Engineer: The surface to cover is a largely hydrophobic patch of helices, with an adjoining loop, on a GlnR/MerR family transcription regulator from Listeriaceae.

The target sequence is: MYRIGEFAEMTGLTKETLRYYAQIELLTPVFVEPRNKYSYYDNNSFLVARLLVYLRRFDFSIQEMLMVVHDRSLDELEEILKEKKVALRQQIVDTEAIISEIDGFLEMEE

The starting minibinder, 74 residues long, is: DDDDDDDDDDDDDDEEIEEKLLELIEAALGGDEEAARKFLELADENPPFLQRVAEAMPPGMFILFAWLVKMFLQ

Predicted structure:
């Protein structure tokens, strides 16, 4: 069992994010101590938390993450991942276009 | 106290635990639901190794493994 402070350090999430995830039932503590109200997490919680960190890195929305955690469809997870991959490839194209615009400006300064 | 001139091999045991965790991950990725349960049991007995193994995995492999554990052990 991990307290929320230790769990935040282990996962790279903030305590504020963990409280929000508990509020929206995306990731809930396995136990809340009645005397001090501390939230506790276990190793299964760690796997889910790290999964969510990767999904956020891939620009999943809260709703997409809720679907991944609560639905049993690998096909839906794969379809969202494909969409995020397409979006990232478009960002690369856009960024390369900006670099070319800068190169054009720099070439005018001969 | 006593006869502690015997040497410690804790680092070798640590590497065996990590190898077992990785083997269980591969089995779970192959569809072995019991391997997912054994992974969590071994991780519970050896708390420091879960984070190390998770950090060593490629992200795609971790995502699939974590998702499968969630689905298997709901």
């Amino acid at each position: 069992m991990y307290r929320i402070g230790e769990f935040a350090e282990m996962t790279g999430l903030t305590k504020e994010t963990l409280r929000y995830y508990a509020q929206i039932e995306l990731l809930t503590p396995v136990f809340v101590e009645p005397r001090n109200k501390y939230s506790y997490y276990d190793n299964n919680s760690f796997l889910v938390a790290r999964l969510l960190v990767y999904l956020r890195r891939f620009d999943f929305s809260i709703q997409e993450m809720l679907m991944v955690v609560h639905d049993r469809s690998l096909d839906e997870l794969e379809e969202i991942l494909k969409e995020k991959k397409v979006a990232l490839r478009q960002q690369i194209v856009d960024t390369e276009a900006i670099i070319s615009e800068i190169d054009g400006f720099l070439e005018m300064e001969e | 106290d006593d006869d502690d001139d015997d040497d410690d091999d804790d680092d070798d045991d640590d590497e065996e635990i990590e190898e077992k965790l990785l083997e269980l991950i591969e089995a779970a990725l192959g569809g072995d639901e019991e391997a997912a349960r054994k992974f969590l049991e071994l991780a519970d007995e050896n708390p420091p190794f879960l984070q190390r193994v998770a950090e060593a995995m490629p992200p795609g492999m971790f995502i699939l493994f974590a998702w499968l554990v969630k689905m298997f052990l709901q």

How do they meet?

Analyst: The binder's helix 4 lies across target L47, L51 and Y54 and reaches the loop around R72. Helices 2 and 3 cover target N43, N44 and F46. Every structure and outcome we discuss is a prediction, not an experimental finding.

Engineer: Would A54T make the binder better?

Analyst: Probably, yes, by a large predicted margin, so it becomes the running best. In helix 3, alanine rests against target F46, whereas threonine only grazes F46, L47 and R50. Binder F39 also loses its packing against target L47. These contacts don't explain the gain.

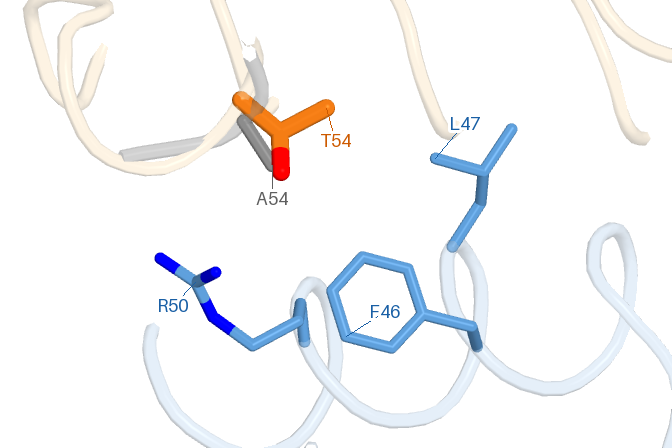
A54T beside target F46, L47 and R50, with the old side chain gray, the new one orange and the target's residues blue. These views use one predicted model apiece and draw its polar contacts as dashes; the text counts only contacts that most of the models share.

Engineer: Tell me whether I63V with Q74N affects binding.

Analyst: It seems to: predicted binding weakens, so neither is kept. In helix 4, the shorter valine holds target L51 and Y54 but loses F58. The terminal residue skims target R72 either way. Either mutation could be responsible.

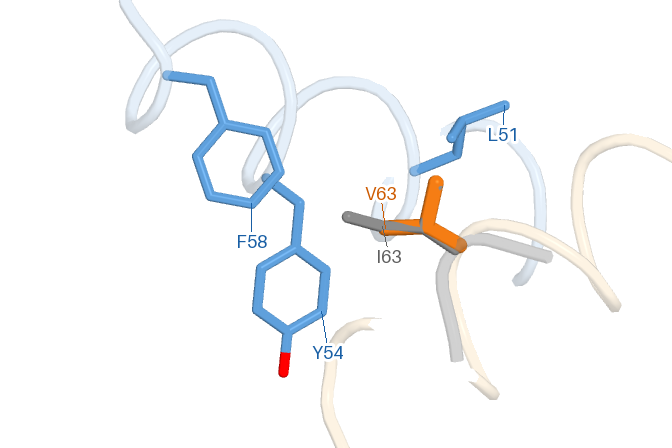
I63V beside target L51, Y54 and F58.

Engineer: Where does P59Y with F65L land relative to the running best?

Analyst: Far below it in the predictions. Originally these helix 4 residues meet target Y54 and L47, respectively. The mutated binder can't be placed reliably, so there are no new contacts to interpret.

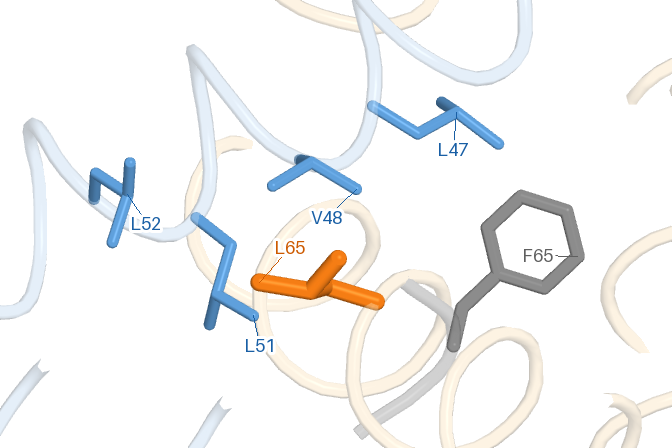
F65L laid onto the earlier design's pose, with target L47, V48, L51 and L52.

Engineer: Classify L40N with K70R by its effect on affinity.

Analyst: Strongly affinity-reducing, as modelled. In helix 2, N40 trades packing against target N43 and N44 for a hydrogen bond to N44. In helix 4, R70 keeps target V69 and bonds to its backbone, but puts positive charge near target R72. Lost packing and repulsion may outweigh the new bonds.

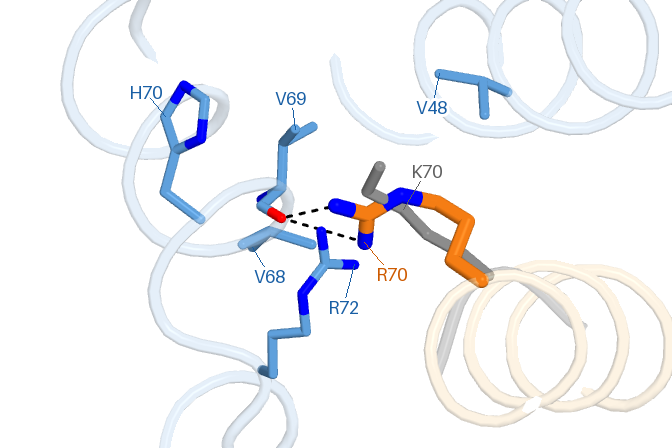
K70R beside target V48, V69 and R72.

Engineer: Is Q74V harmful or helpful to the complex?

Analyst: Harmful, the predictions say. The terminal glutamine brushes target R72, while valine finds no lasting contact. A polar side chain may suit this edge, though so light a contact explains little.

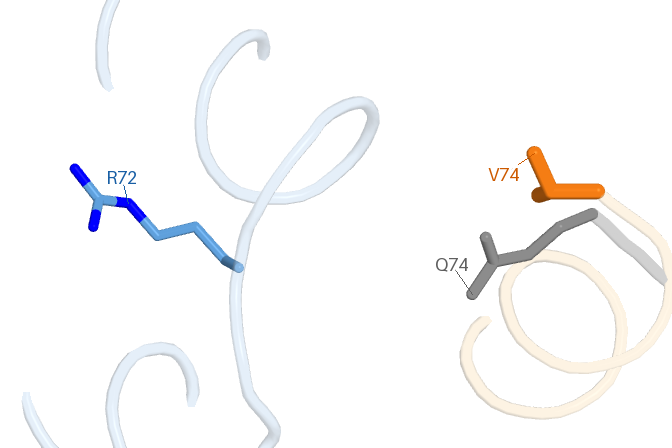
Q74V beside target R72.

Engineer: How would L50M, E55Y, M71F and Q74V together change engagement?

Analyst: They weaken predicted engagement greatly. M50 adds target L47 to N43 and F46. Y55 settles against target R50 and bonds to the backbone of M10, while binder T54 bonds to R50. F71 and the V74 backbone engage target R72, which both positions only skimmed before. The added contacts leave the loss unexplained.

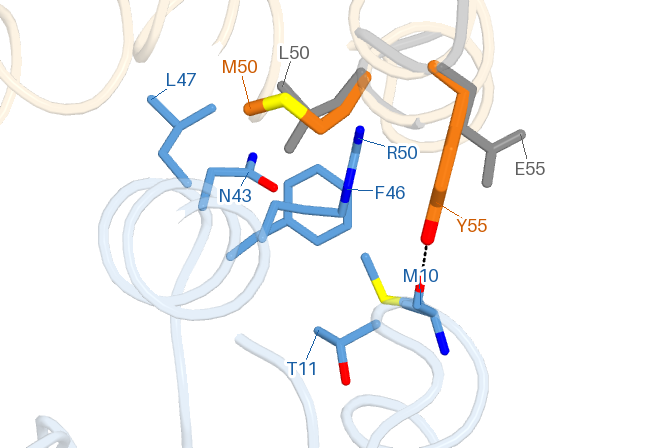
L50M and E55Y beside target M10, N43, F46, L47 and R50.

Engineer: Would D44E, L50I, I63E and M71L make the binder better?

Analyst: Probably not; the design looks far worse and has no dependable modelled placement. I63 sits among target L51, Y54 and F58, where burying a charge is plausibly costly, but the other mutations may contribute.

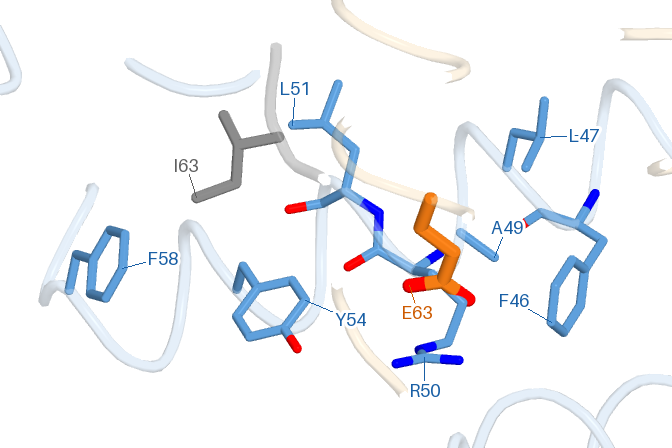
I63E laid onto the earlier design's pose, with target L51, Y54 and F58.

Engineer: Tell me whether I63V with K70H affects binding.

Analyst: It seems to: predicted binding improves, and both join A54T in the running best. V63 again gives up target F58. Histidine keeps lysine's contact with target V69, hydrogen-bonds to its backbone and also reaches V48. The ring may fit this spot better, though its effect isn't isolated.

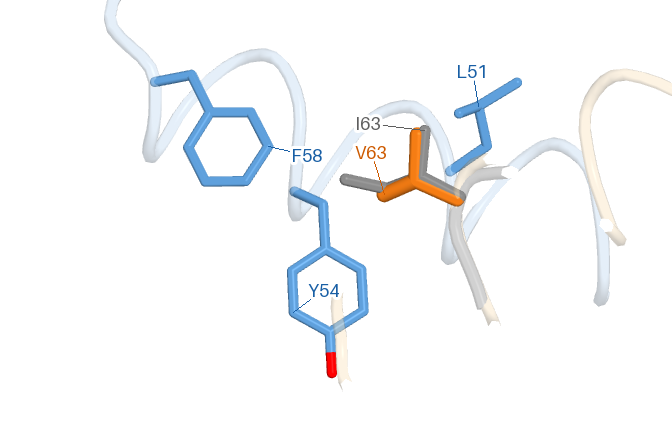
I63V beside target L51, Y54 and F58.

Engineer: Where does F39Y with D44E land?

Analyst: Far below the running best, as computed. In helix 2, Y39 firms up a glancing contact with target L47, and E44 retains the hydrogen bond to target N43. Binder T54 also settles against target F46. Nothing here accounts for the drop.

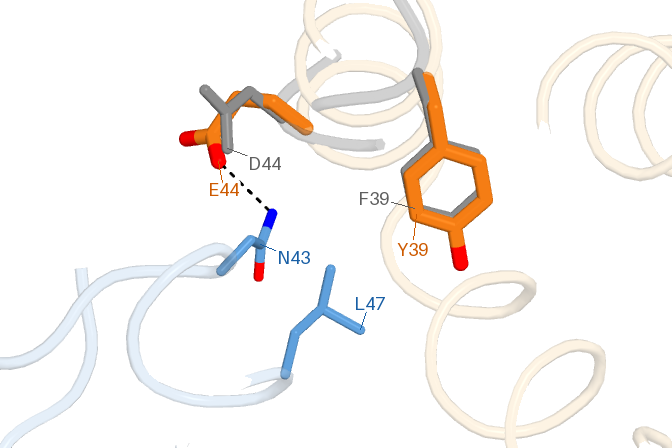
D44E and F39Y beside target N43 and L47.

Engineer: How would you classify M71I for affinity?

Analyst: Neutral in the predictions, so methionine stays. Isoleucine, in helix 4, loses target V69 but preserves the packing and backbone hydrogen bond with R72, which may be enough.

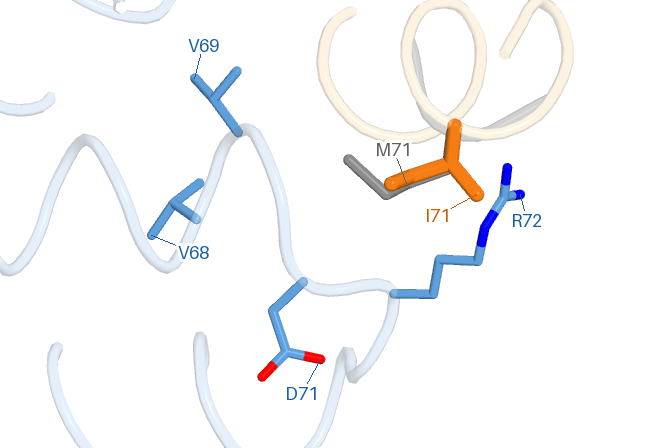
M71I beside target V69, D71 and R72.

Engineer: Is combining L50F, F62V, L64S and Q74K harmful or helpful?

Analyst: Very harmful, as modelled. F50 adds target L47, but shrinking F62 in helix 4 gives up target L47 and R50, leaving Y54. S64 and K74 lose faint contacts, and binder Q51 and M71 stop packing against target F46 and R72, respectively. The missing ring at 62 is a plausible cause among several.

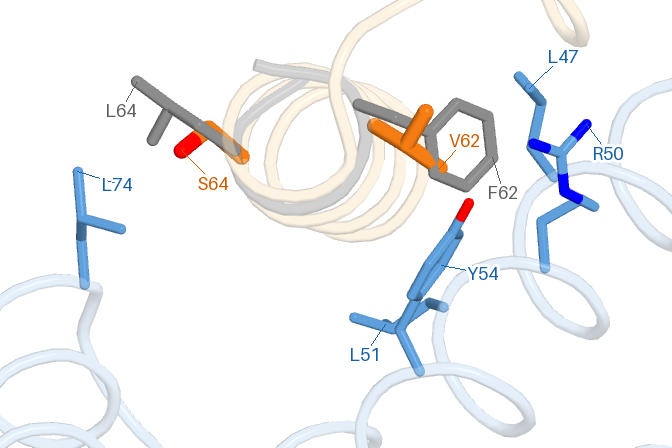
F62V and L64S beside target L47, R50, Y54 and L74.

Engineer: How would W67F with H70K change engagement?

Analyst: It weakens predicted engagement. In helix 4, phenylalanine loses target L51 and R72 and touches V68 without tryptophan's hydrogen bond to that backbone. Lysine bonds to the backbones of target V69 and D71 but loses V48. Either loss could matter.

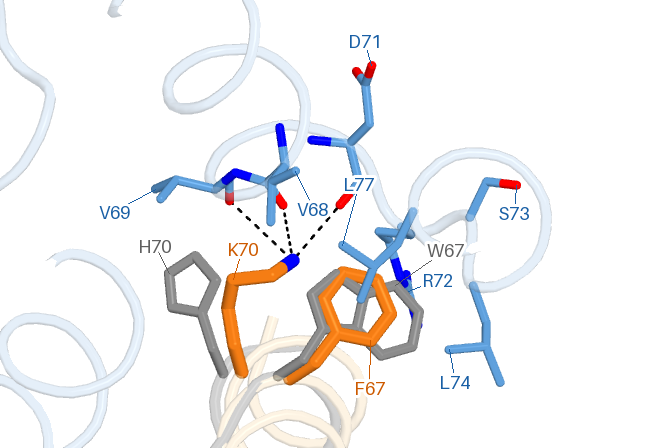
W67F and H70K beside target V68, V69, D71, R72 and L74.

Engineer: Would L50M, L64R, W67A and M71I make the binder better?

Analyst: Probably, yes; predicted binding improves, and all are carried forward. M50 adds target L47. R64 lies against target L74, which leucine only grazed, and forms a salt bridge with E78. A67 surrenders most of tryptophan's contacts, but I71 now spans target R72, S73 and L74, while binder V63 reaches target L77 and binder L68 meets target L74. Removing the bulky ring may let its neighbours approach, though no single mutation can take the credit.

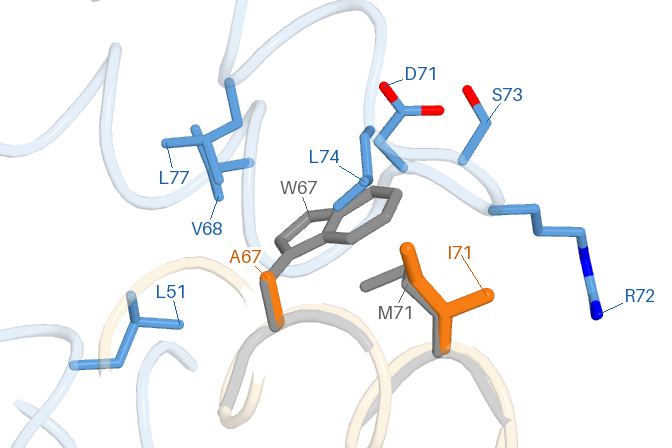
W67A and M71I beside target L51, R72, S73, L74 and L77.

Engineer: Tell me whether R64K with L73V affects binding.

Analyst: It doesn't appear to in the predictions, so the running best stands. K64 loses the salt bridge to target E78 and most contact with L74, while V73 remains peripheral. Binder H70 and Q74 gain contact with target R72, perhaps compensating.

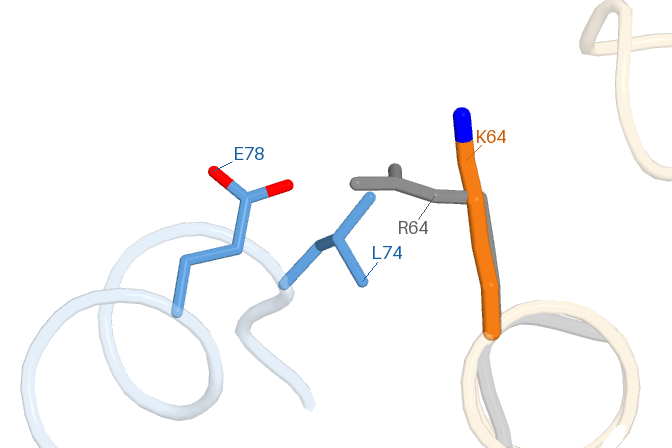
R64K beside target L74 and E78.

Engineer: Where does F62H land relative to the running best?

Analyst: Far below it, as computed. Histidine keeps target R50 and Y54 but loses L47, and binder Q51, V63 and R64 lose packing too. The smaller, more polar ring seems a poor partner for that leucine, and phenylalanine may help seat the wider interface.

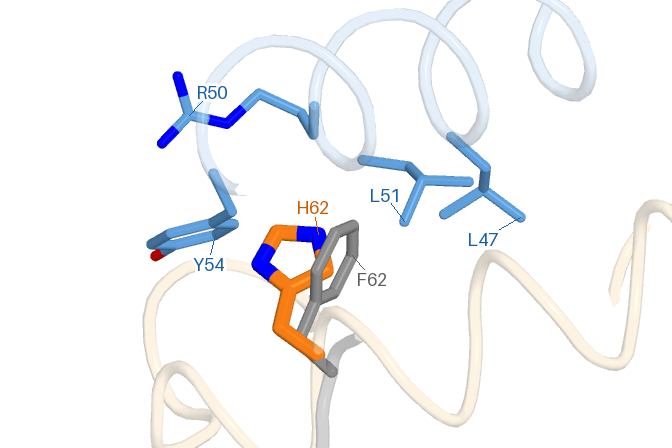
F62H beside target L47, R50, L51 and Y54.

Engineer: Classify E45R by its effect on affinity.

Analyst: It is expected to be neutral, and isn't kept. Neither side chain at this helix 2 position holds a target contact, which probably explains why reversing the charge matters so little.

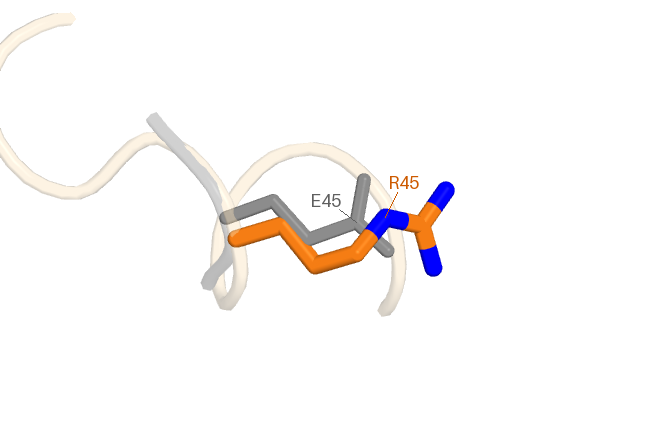
E45R, with no target residue close enough to be drawn.

Engineer: Is I71T harmful or helpful?

Analyst: Harmful, as modelled, so isoleucine stays. It nestles against target R72, S73 and L74, whereas threonine only brushes R72 and L74. Binder V63 and R64 also lose packing. This spot seems to need more nonpolar bulk than threonine offers.

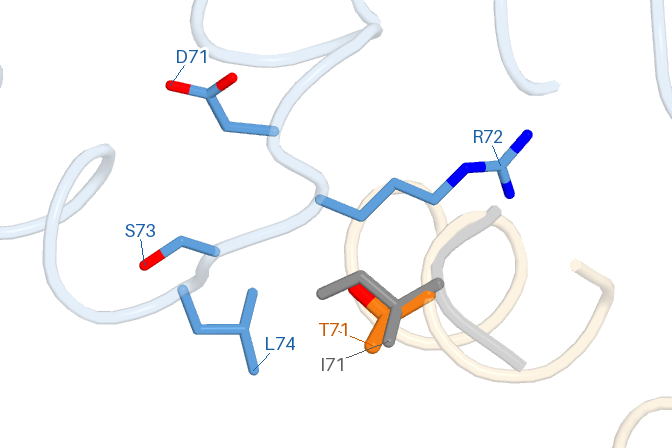
I71T beside target D71, R72, S73 and L74.

Engineer: Which design is best overall?

Analyst: The one carrying L50M, A54T, I63V, L64R, W67A, K70H and M71I. It is predicted to bind far better than the start, with a confidently modelled interface.

Its sequence is: DDDDDDDDDDDDDDEEIEEKLLELIEAALGGDEEAARKFLELADENPPFMQRVTEAMPPGMFVRFAALVHIFLQ

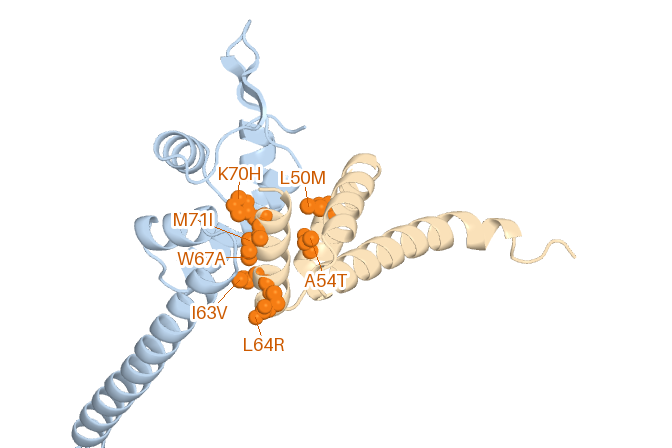
The final complex, with the target pale blue, the binder pale orange and side chains that differ from the start as orange spheres.

Engineer: What does this target want from a binder?

Analyst: The predictions favor a mostly nonpolar face on helix 4. The clearest cases are phenylalanine at 62, against target L47, R50 and Y54, and a hydrophobic residue such as isoleucine at 71, beside the target's R72 loop. Binder F65, A66 and V69 also surround target L47, while valine or isoleucine at 63 meets target L51 and Y54. On helix 2, L40 and D44 cover the target's N43 region.

Threonine at 54 is strongly favored on its own, for unclear reasons. Methionine at 50, arginine at 64, alanine at 67 and histidine at 70 have support only in combinations, and the salt bridge to target E78 appears dispensable.

The predictions argue against smaller, more polar residues at 62 and 71, valine at 74 and, less certainly, a charge at 63 or arginine at 70. They also caution against choosing by added contacts alone, since designs that gain hydrogen bonds or packing can still fare far worse.